Mutations in an antibody Fv designed against an Rrf2 family transcriptional regulator

The target was an Rrf2 family transcriptional regulator from an unclassified Sulfurovum, possibly a single domain of the protein.

Target sequence: MIINKTQIYAIRVLELLAQHKETPISAKTISQTLDIPYKYLTRVMTKLSLCQLIDSYRGKEGGFVIAKSPLEIQLQDIVDIFSNESPHQCICADGSMCGQNGKCILHDRWQNSKESIHQSFLNTTIGELST

Starting Fv, with the heavy chain (HC) and light chain (LC) each numbered sequentially: VH: DVQLQESGPSLVKPSQTLSLTCSVTGDSSGLHIWSWIRKFPGNRLEYMGYVRRSGDTNYNPSLKSRISITRDTSKNQYYLDLNSVTTEDTATYYCANLAYGYWGQGTLVTVSA VL: DIVLTQSPATLSVTPGNSVSLSCRASQSIENDLHWYQQKSHESPRLLIKFATRLLSGIPSRFSGSGSGTDFTLSINSVETEDFGMYFCQQFEEEPFTFGGGTKLEIK

A model of the two together, with the target as the first chain:
């Protein structure tokens, strides 16, 4: 599946924080810099924080920093965090053509296509994007 | 690999404070949220709370007035204090990093007179 | 709090057969569901995160599906080492909660 809007926002947040390394950036500054609505951004950042990709610091000089090496954060990780679809689901949505004897005839080809997308695209890291 | 180990007393009297330590060893860089979970007799698991590297905490509302989770980042240790325990607090206590599925071995704490 | 209801409470199976374990959330948790296995006297072992992502080192006979409120853990061709407790856990919002578990036992 193609990357959705929430996943794009998460990628851009991580890229921005990777560029600033250990310098904390406030949520307000991130919202303004990336033009992401503040409430939407805070929901995205809360999930990134719970997944320990970013960390927060309190105080006047506080904010958010990247918490994991950008070279260790793959696009697949972000897709997994913000996905609402099963990668194993039958591509024949109504099930009527899900293969003979109850198997989807497109299932194996679809699974191979998704694996190819992972190997060629989703293995890209945040660190690679930040260069 | 990251390894977690709980330590502390195995027997605590009612009304006292249960105090446990989680020691984290191995490469834990990038890991900064450490949780306490307990498993009651009968296999019910309960999230108790977590502490961040910053010291910020989140507690299960069911424990809010009795729980304290603290840390010593220089020792890579995380501490659970549960006040005013009763026999209903008898459980196996685990520390964990829930996002990555790292769990300690667990320690059975019995609350008995 | 988000309530996770696991069913059945106990599932008896002959090794070699396949099984499905259900976890239902009281409200949508999108894909924020983890599956654990816990054998007697062991710590929980994370099998699947984000509903469908199988962790490295976990046998491929395990798989996860679902999103929103209805989730399934499937084990194709159960082996004797698979017997034990299985828990789902939501990671959507605090306080994090666990299901009541399904005991997988030999028939």
């Amino acid at each position: 599946m193609i990357i959705n809007k929430t996943q794009i926002y998460a990628i851009r947040v991580l890229e921005l924080l990777a560029q600033h390394k250990e310098t904390p950036i406030s949520a307000k500054t991130i919202s303004q810099t990336l033009d992401i609505p503040y409430k939407y951004l805070t929901r995205v950042m809360t999930k990134l924080s719970l997944c320990q990709l970013i960390d927060s610091y309190r105080g006047k000089e506080g904010g958010f920093v990247i918490a994991k090496s950008p070279l260790e954060i793959q696009l697949q990780d972000i897709v997994d965090i913000f996905s609402n679809e099963s990668p194993h689901q039958c591509i024949c949505a109504d099930g009527s053509m899900c293969g003979q004897n109850g198997k989807c005839i497109l299932h194996d080809r679809w699974q191979n296509s998704k694996e190819s997308i992972h190997q060629s695209f989703l293995n890209t890291t945040i660190g690679e994007l930040s260069t | 690999d990251v390894q977690l180990q709980e330590s502390g007393p195995s027997l605590v009297k009612p009304s006292q404070t249960l105090s446990l330590t989680c020691s984290v060893t191995g490469d834990s860089s990038g890991l900064h949220i450490w949780s306490w979970i307990r498993k009651f007799p009968g296999n019910r698991l309960e999230y108790m709370g977590y502490v961040r590297r910053s010291g910020d905490t989140n507690y299960n509302p069911s424990l809010k007035s009795r729980i304290s989770i603290t840390r010593d980042t220089s020792k890579n240790q995380y501490y659970l204090d549960l006040n005013s325990v009763t026999t209903e607090d008898t459980a196996t206590y685990y520390c964990a990093n829930l996002a990555y599925g790292y769990w300690g071995q667990g320690t059975l704490v019995t609350v008995s007179a | 709090d988000i309530v996770l209801t696991q069913s059945p409470a106990t599932l008896s199976v002959t090794p070699g057969n396949s099984v499905s374990l259900s976890c239902r959330a009281s409200q949508s948790i999108e894909n924020d569901l983890h599956w654990y296995q816990q054998k007697s006297h062991e710590s929980p072992r994370l099998l699947i995160k984000f509903a469908t992502r199988l962790l490295s080192g976990i046998p491929s006979r395990f798989s996860g599906s679902g999103s929103g409120t209805d989730f399934t853990l499937s084990i194709n061709s159960v082996e004797t080492e698979d017997f034990g407790m299985y828990f789902c856990q939501q990671f959507e919002e605090e306080p994090f909660t666990f299901g009541g578990g399904t005991k997988l036992e030999i028939k």

All structures and outcomes below were computed rather than measured, and real binding may differ.

Design 1 introduced HC Asn97Ala in CDR-H3, where the asparagine had formed a hydrogen bond with target Gln52. The mutation was expected to enhance affinity, and the design became the running best. Alanine only grazed Gln52, and HC Ala99 lost its contact with target Cys51. However, the backbone of HC Leu98 now bonded to Gln52, and HC His32 gained a hydrogen bond to target Asp55. These neighboring adjustments may have compensated for the missing amide.

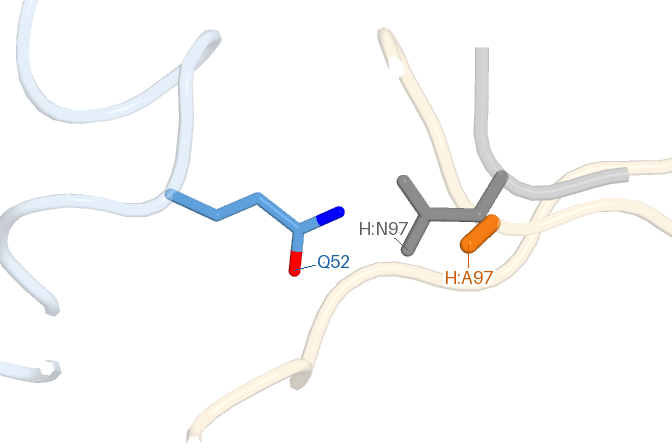
HC Asn97Ala beside target Gln52, with the old side chain in gray, the new one in orange and target residues in blue, as in all close-ups. Dashes in these pictures mark polar contacts in a single prediction; the text follows the consensus of the predictions, so the two can differ.

Design 2 tested HC His32Phe in CDR-H1. The histidine had packed against target Gln52 and Asp55, with hydrogen bonds to Asp55, to the backbone of Ile54 and, through its own backbone, to Gln52. The calculation strongly disfavored this mutation, and no reliable binding pose emerged. Phenylalanine retains a flat ring but lacks the imidazole nitrogens, which probably made it a poor partner for this polar stretch of strand.

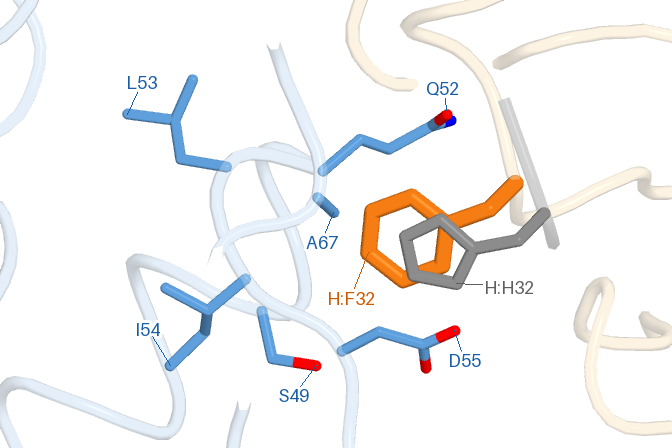
HC His32Phe with target residues including Gln52, Ile54 and Asp55.

Design 3 combined HC Gly30Tyr/LC Asp32Gln. The glycine, in CDR-H1, had lain at the fringe of target Gln52 and Ala67, while the aspartate, in CDR-L1, had formed a salt bridge with target Lys47. This design was expected to be a stronger binder, and both mutations passed into the running best. HC Tyr30 packed against target Lys68. LC Gln32 packed against Lys47 and hydrogen-bonded to both that residue and the backbone of target Ile81. Elsewhere, HC Ile33 and Ala99 gained packing and HC Ser54 a backbone bond to target Arg58, while HC Leu98 and Tyr100 each lost a hydrogen bond. Both larger side chains plausibly added useful contact, but this comparison could not separate their effects.

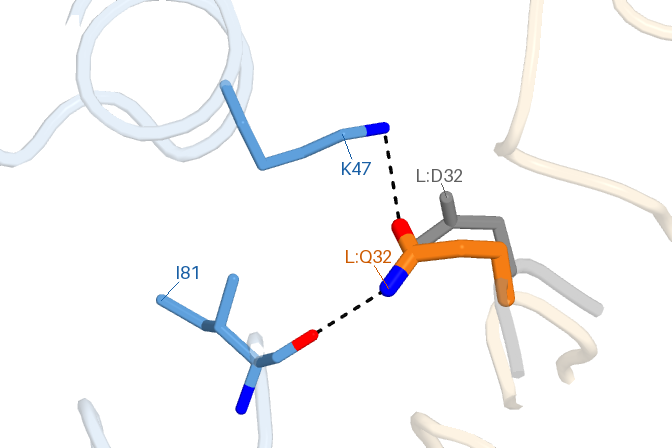
LC Asp32Gln with target Lys47 and Ile81.

Design 4 carried HC Asp56Ile/LC Phe91Arg. The CDR-H2 aspartate had formed a salt bridge with target Arg58, and the CDR-L3 phenylalanine had rested on target Leu50 while its backbone bonded to Lys47. The pair was expected to reduce affinity sharply, and the complex could not be modelled with confidence. Placing a positive charge against a leucine and near a lysine was a plausible cause, although neither mutation was isolated here.

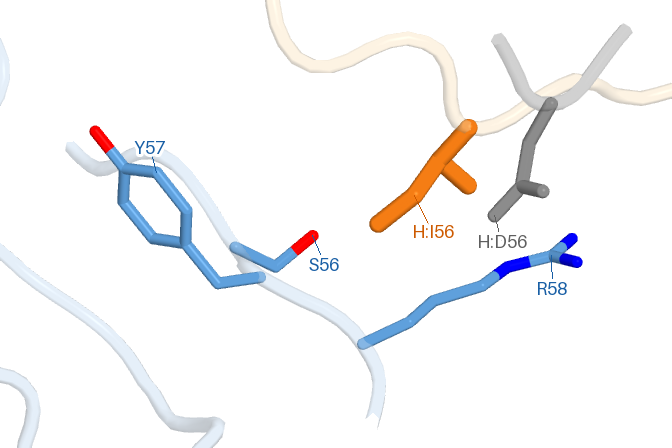
HC Asp56Ile with target Ser56, Tyr57 and Arg58.

Design 5 applied HC His32Phe to the updated running best, in which the histidine still engaged target Gln52, Ile54 and Asp55. Once more the mutation was expected to hurt badly, and it gave no dependable pose. The mutations acquired in design 3 apparently could not make up for the loss of the histidine's side-chain hydrogen bonds.

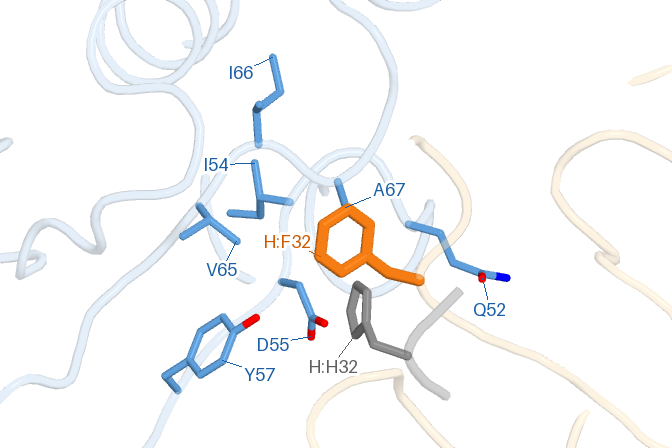
HC His32Phe among target residues including Gln52, Ile54, Asp55 and Tyr57.

Design 6 made the mutation LC Thr52Ile in CDR-L2, where the threonine had no consistent contact with the target in the running best. Predicted affinity was essentially unchanged, and the mutation was not retained. Isoleucine packed against target Pro87, but the adjacent LC Arg53 lost a hydrogen bond to target Gln76. A small hydrophobic gain at the rim may have been offset by that polar loss.

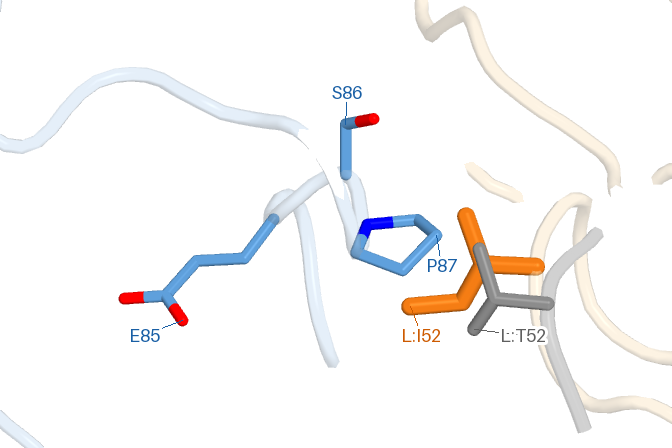
LC Thr52Ile beside target Glu85, Ser86 and Pro87.

Design 7 was the reversion LC Gln32Asp, replacing the glutamine that had linked target Lys47 with the backbone of Ile81. It was expected to be a much weaker binder. Aspartate restored the salt bridge to Lys47 but lost the packing and the bond to Ile81. LC Asn31 picked up bonds to both target residues and LC Thr52 met target Ser86, whereas HC His32, HC Ser54 and LC Arg53 each lost a hydrogen bond. Because HC Tyr30 remained in place, this comparison isolated the value of the glutamine. Its longer, neutral side chain can both donate and accept hydrogen bonds, which probably suited the site better than a short carboxylate.

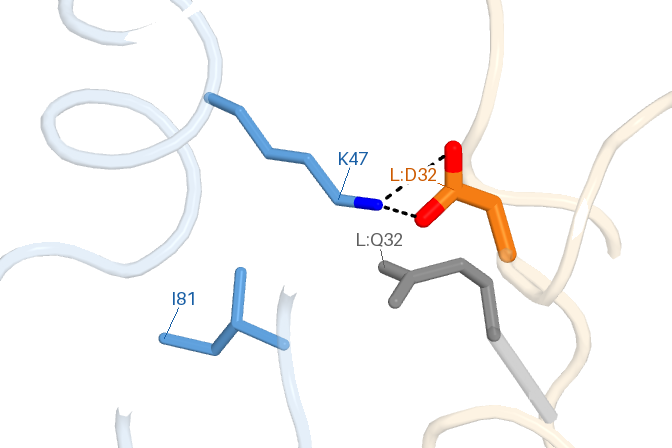
LC Gln32Asp with target Lys47 and Ile81.

Design 8 paired HC His32Leu/HC Asp56Ser, altering the histidine that bonded to target Ile54 and Asp55 and the aspartate that paired with target Arg58. The combination was heavily disfavored by the calculation. Leucine kept the backbone bond to target Gln52 and packed against Gln52, Asp55 and Ala67, but the bonds to Ile54 and Asp55 disappeared. Serine made no lasting contact. The salt bridge from HC Arg53 to Asp55 and the packing of HC Tyr30 on target Lys68 were also among the losses. The result was consistent with a need for hydrogen bonding at HC position 32, though the second mutation left the attribution uncertain.

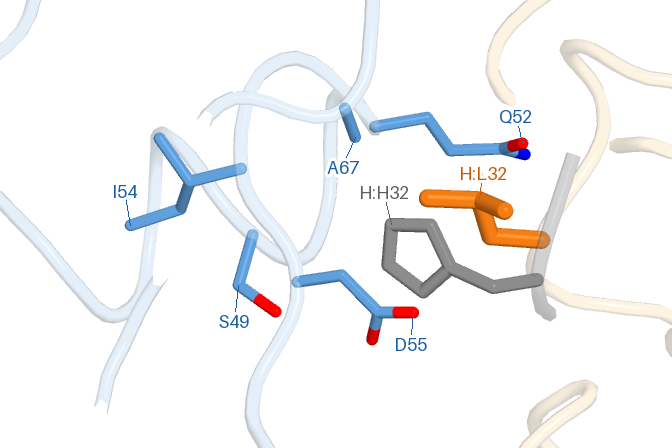
HC His32Leu with target residues including Gln52, Ile54, Asp55 and Ala67.

Design 9 introduced LC Asn31Asp in CDR-L1, where the asparagine had hydrogen-bonded to the backbone of target Asp80 and Ser83. A large reduction in affinity was expected, and no credible pose was obtained. Although similar in shape, aspartate cannot donate hydrogen bonds to backbone carbonyls, and its charge may also have been repelled by Asp80.

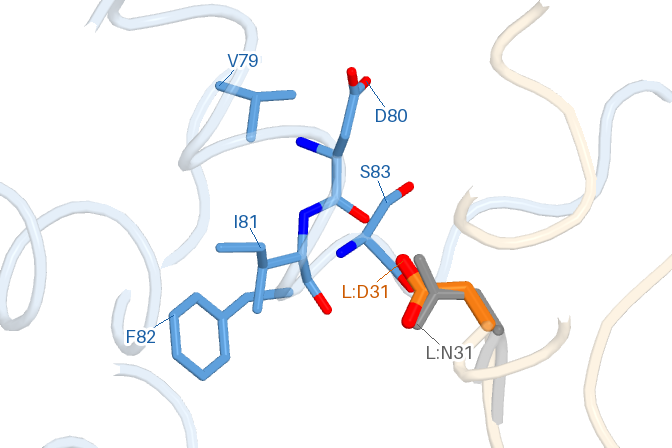
LC Asn31Asp, overlaid on the earlier design's pose, with target Val79 through Ser83.

Design 10 contained LC Glu30Thr/LC Glu94Met. The CDR-L1 glutamate had made no stable contact, and the CDR-L3 glutamate had only brushed target Leu50. Together the mutations were expected to hurt considerably, and the calculation did not settle on a binding pose. The direct contacts did not explain this result. Altered overall charge or loop shape might have contributed.

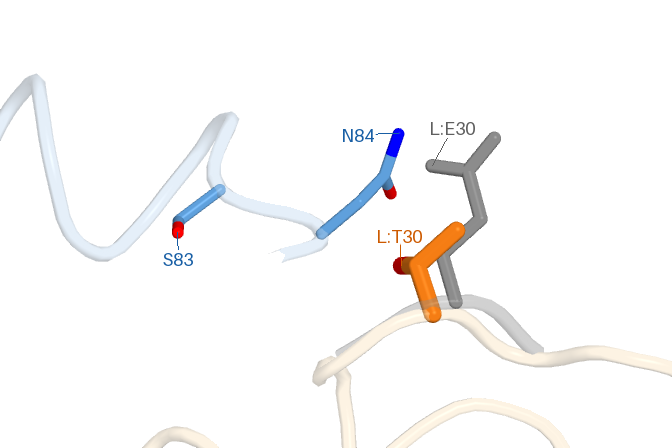
LC Glu30Thr near target Ser83 and Asn84.

Design 11 tested HC Asp56Trp/HC Tyr100Trp. The aspartate had paired with target Arg58, and the CDR-H3 tyrosine had packed against target Gln52 and bonded to its backbone. The calculation pointed to a far weaker binder. HC Trp56 scarcely reached Arg58, while HC Trp100 bonded to the backbone of target Cys51 and no longer packed on Gln52. The bulky indoles may have fitted poorly, but the effect could not be assigned to either one.

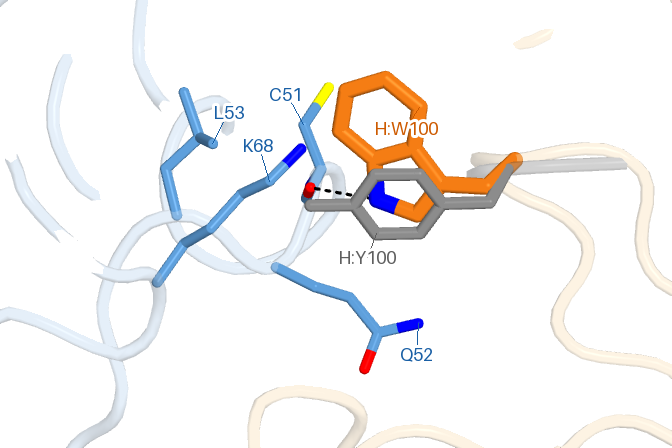
HC Tyr100Trp with target Cys51, Gln52, Leu53 and Lys68.

Design 12 was the reversion HC Ala97Asn, at a position where alanine had made only marginal contact with target Gln52. It was favored by the calculation and became the running best. Asparagine recovered its hydrogen bond to Gln52, and HC Tyr100 regained its bond to the backbone of target Cys51, although HC Ser54 lost its bond to target Arg58. Since the opposite mutation had been favored in design 1, the preference may have depended on context. The compensating bond from HC Leu98 to Gln52 had disappeared in design 3, perhaps making the amide useful again.

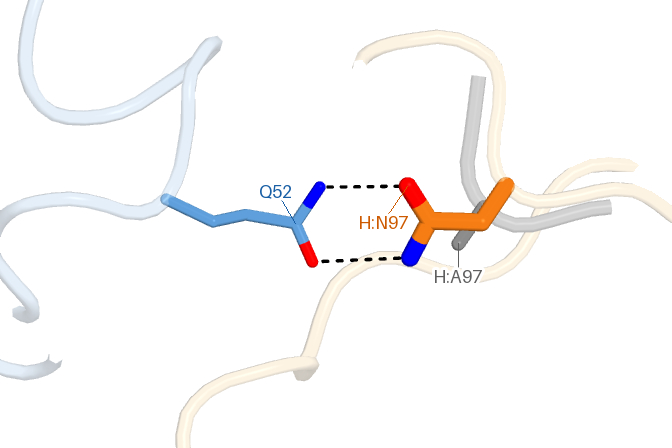
HC Ala97Asn beside target Gln52.

Design 13 examined HC Tyr30Phe, at the tyrosine that lay against target Lys68. The mutation was expected neither to help nor to hurt appreciably, so tyrosine was kept. Phenylalanine packed on Lys68 as well, and HC Tyr100 gained packing with target Cys51. The ring therefore seemed sufficient for the lysine contact, with little contribution from the hydroxyl.

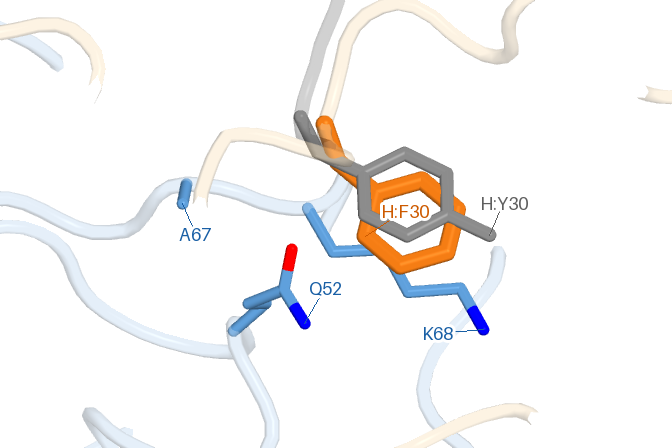
HC Tyr30Phe with target Gln52, Ala67 and Lys68.

Design 14 carried HC Asp56Ser alone, replacing the aspartate that packed against target Arg58 and formed a salt bridge with it. Expected affinity stayed about the same, and the running best was unchanged. Serine made only slight contact with Arg58, suggesting that the salt bridge contributed little. This made HC His32Leu the likelier cause of the decline in design 8, although the backgrounds differed at HC position 97.

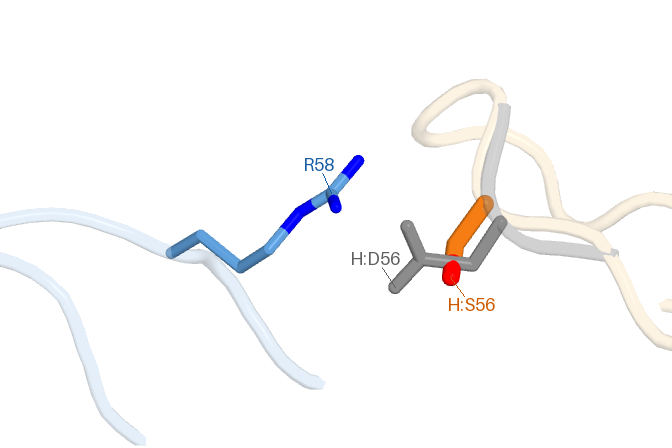
HC Asp56Ser beside target Arg58.

The best design overall was design 12, which differed from the start only by HC Gly30Tyr/LC Asp32Gln. It was expected to be a much stronger binder than the starting Fv, and its interface was predicted with confidence.

Final sequence: VH: DVQLQESGPSLVKPSQTLSLTCSVTGDSSYLHIWSWIRKFPGNRLEYMGYVRRSGDTNYNPSLKSRISITRDTSKNQYYLDLNSVTTEDTATYYCANLAYGYWGQGTLVTVSA VL: DIVLTQSPATLSVTPGNSVSLSCRASQSIENQLHWYQQKSHESPRLLIKFATRLLSGIPSRFSGSGSGTDFTLSINSVETEDFGMYFCQQFEEEPFTFGGGTKLEIK

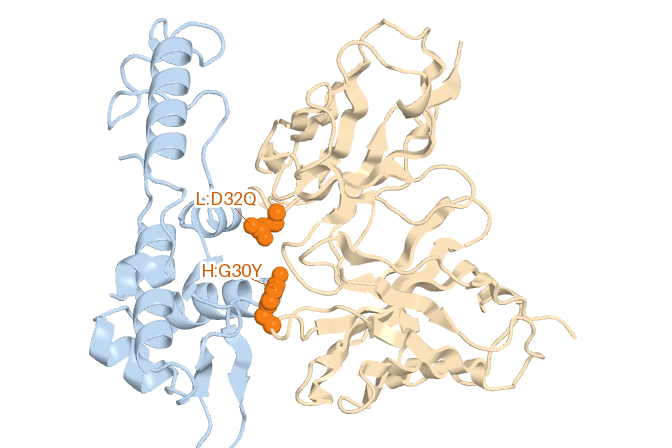
The final complex, with the target in pale blue, the binder in pale orange and side chains that differ from the start as orange spheres.

Overall, the predictions favored side chains able to donate hydrogen bonds at two sites. These were HC His32 against target Gln52 through Asp55, and the neutral amides LC Asn31 and Gln32 against target Lys47 and the backbone of Asp80, Ile81 and Ser83. In the final context, HC Asn97 was also preferred opposite target Gln52, and either tyrosine or phenylalanine at HC position 30 served against target Lys68. The modelled interface further rested on HC Ile33 and Tyr50 and LC Phe91 and Phe96 around target Leu50, on HC Tyr100 at target Cys51 and Gln52, and on salt bridges from HC Arg53 to target Asp55 and LC Arg53 to target Asp80, though none of these was tested alone. Serine at HC position 56 and isoleucine at LC position 52 were tolerated without benefit. The predictions argued against nonpolar replacements for HC His32 and against aspartate at LC position 31 or 32. They also disfavored HC Asp56Ile/LC Phe91Arg, HC Asp56Trp/HC Tyr100Trp and LC Glu30Thr/LC Glu94Met, each evaluated only as a pair.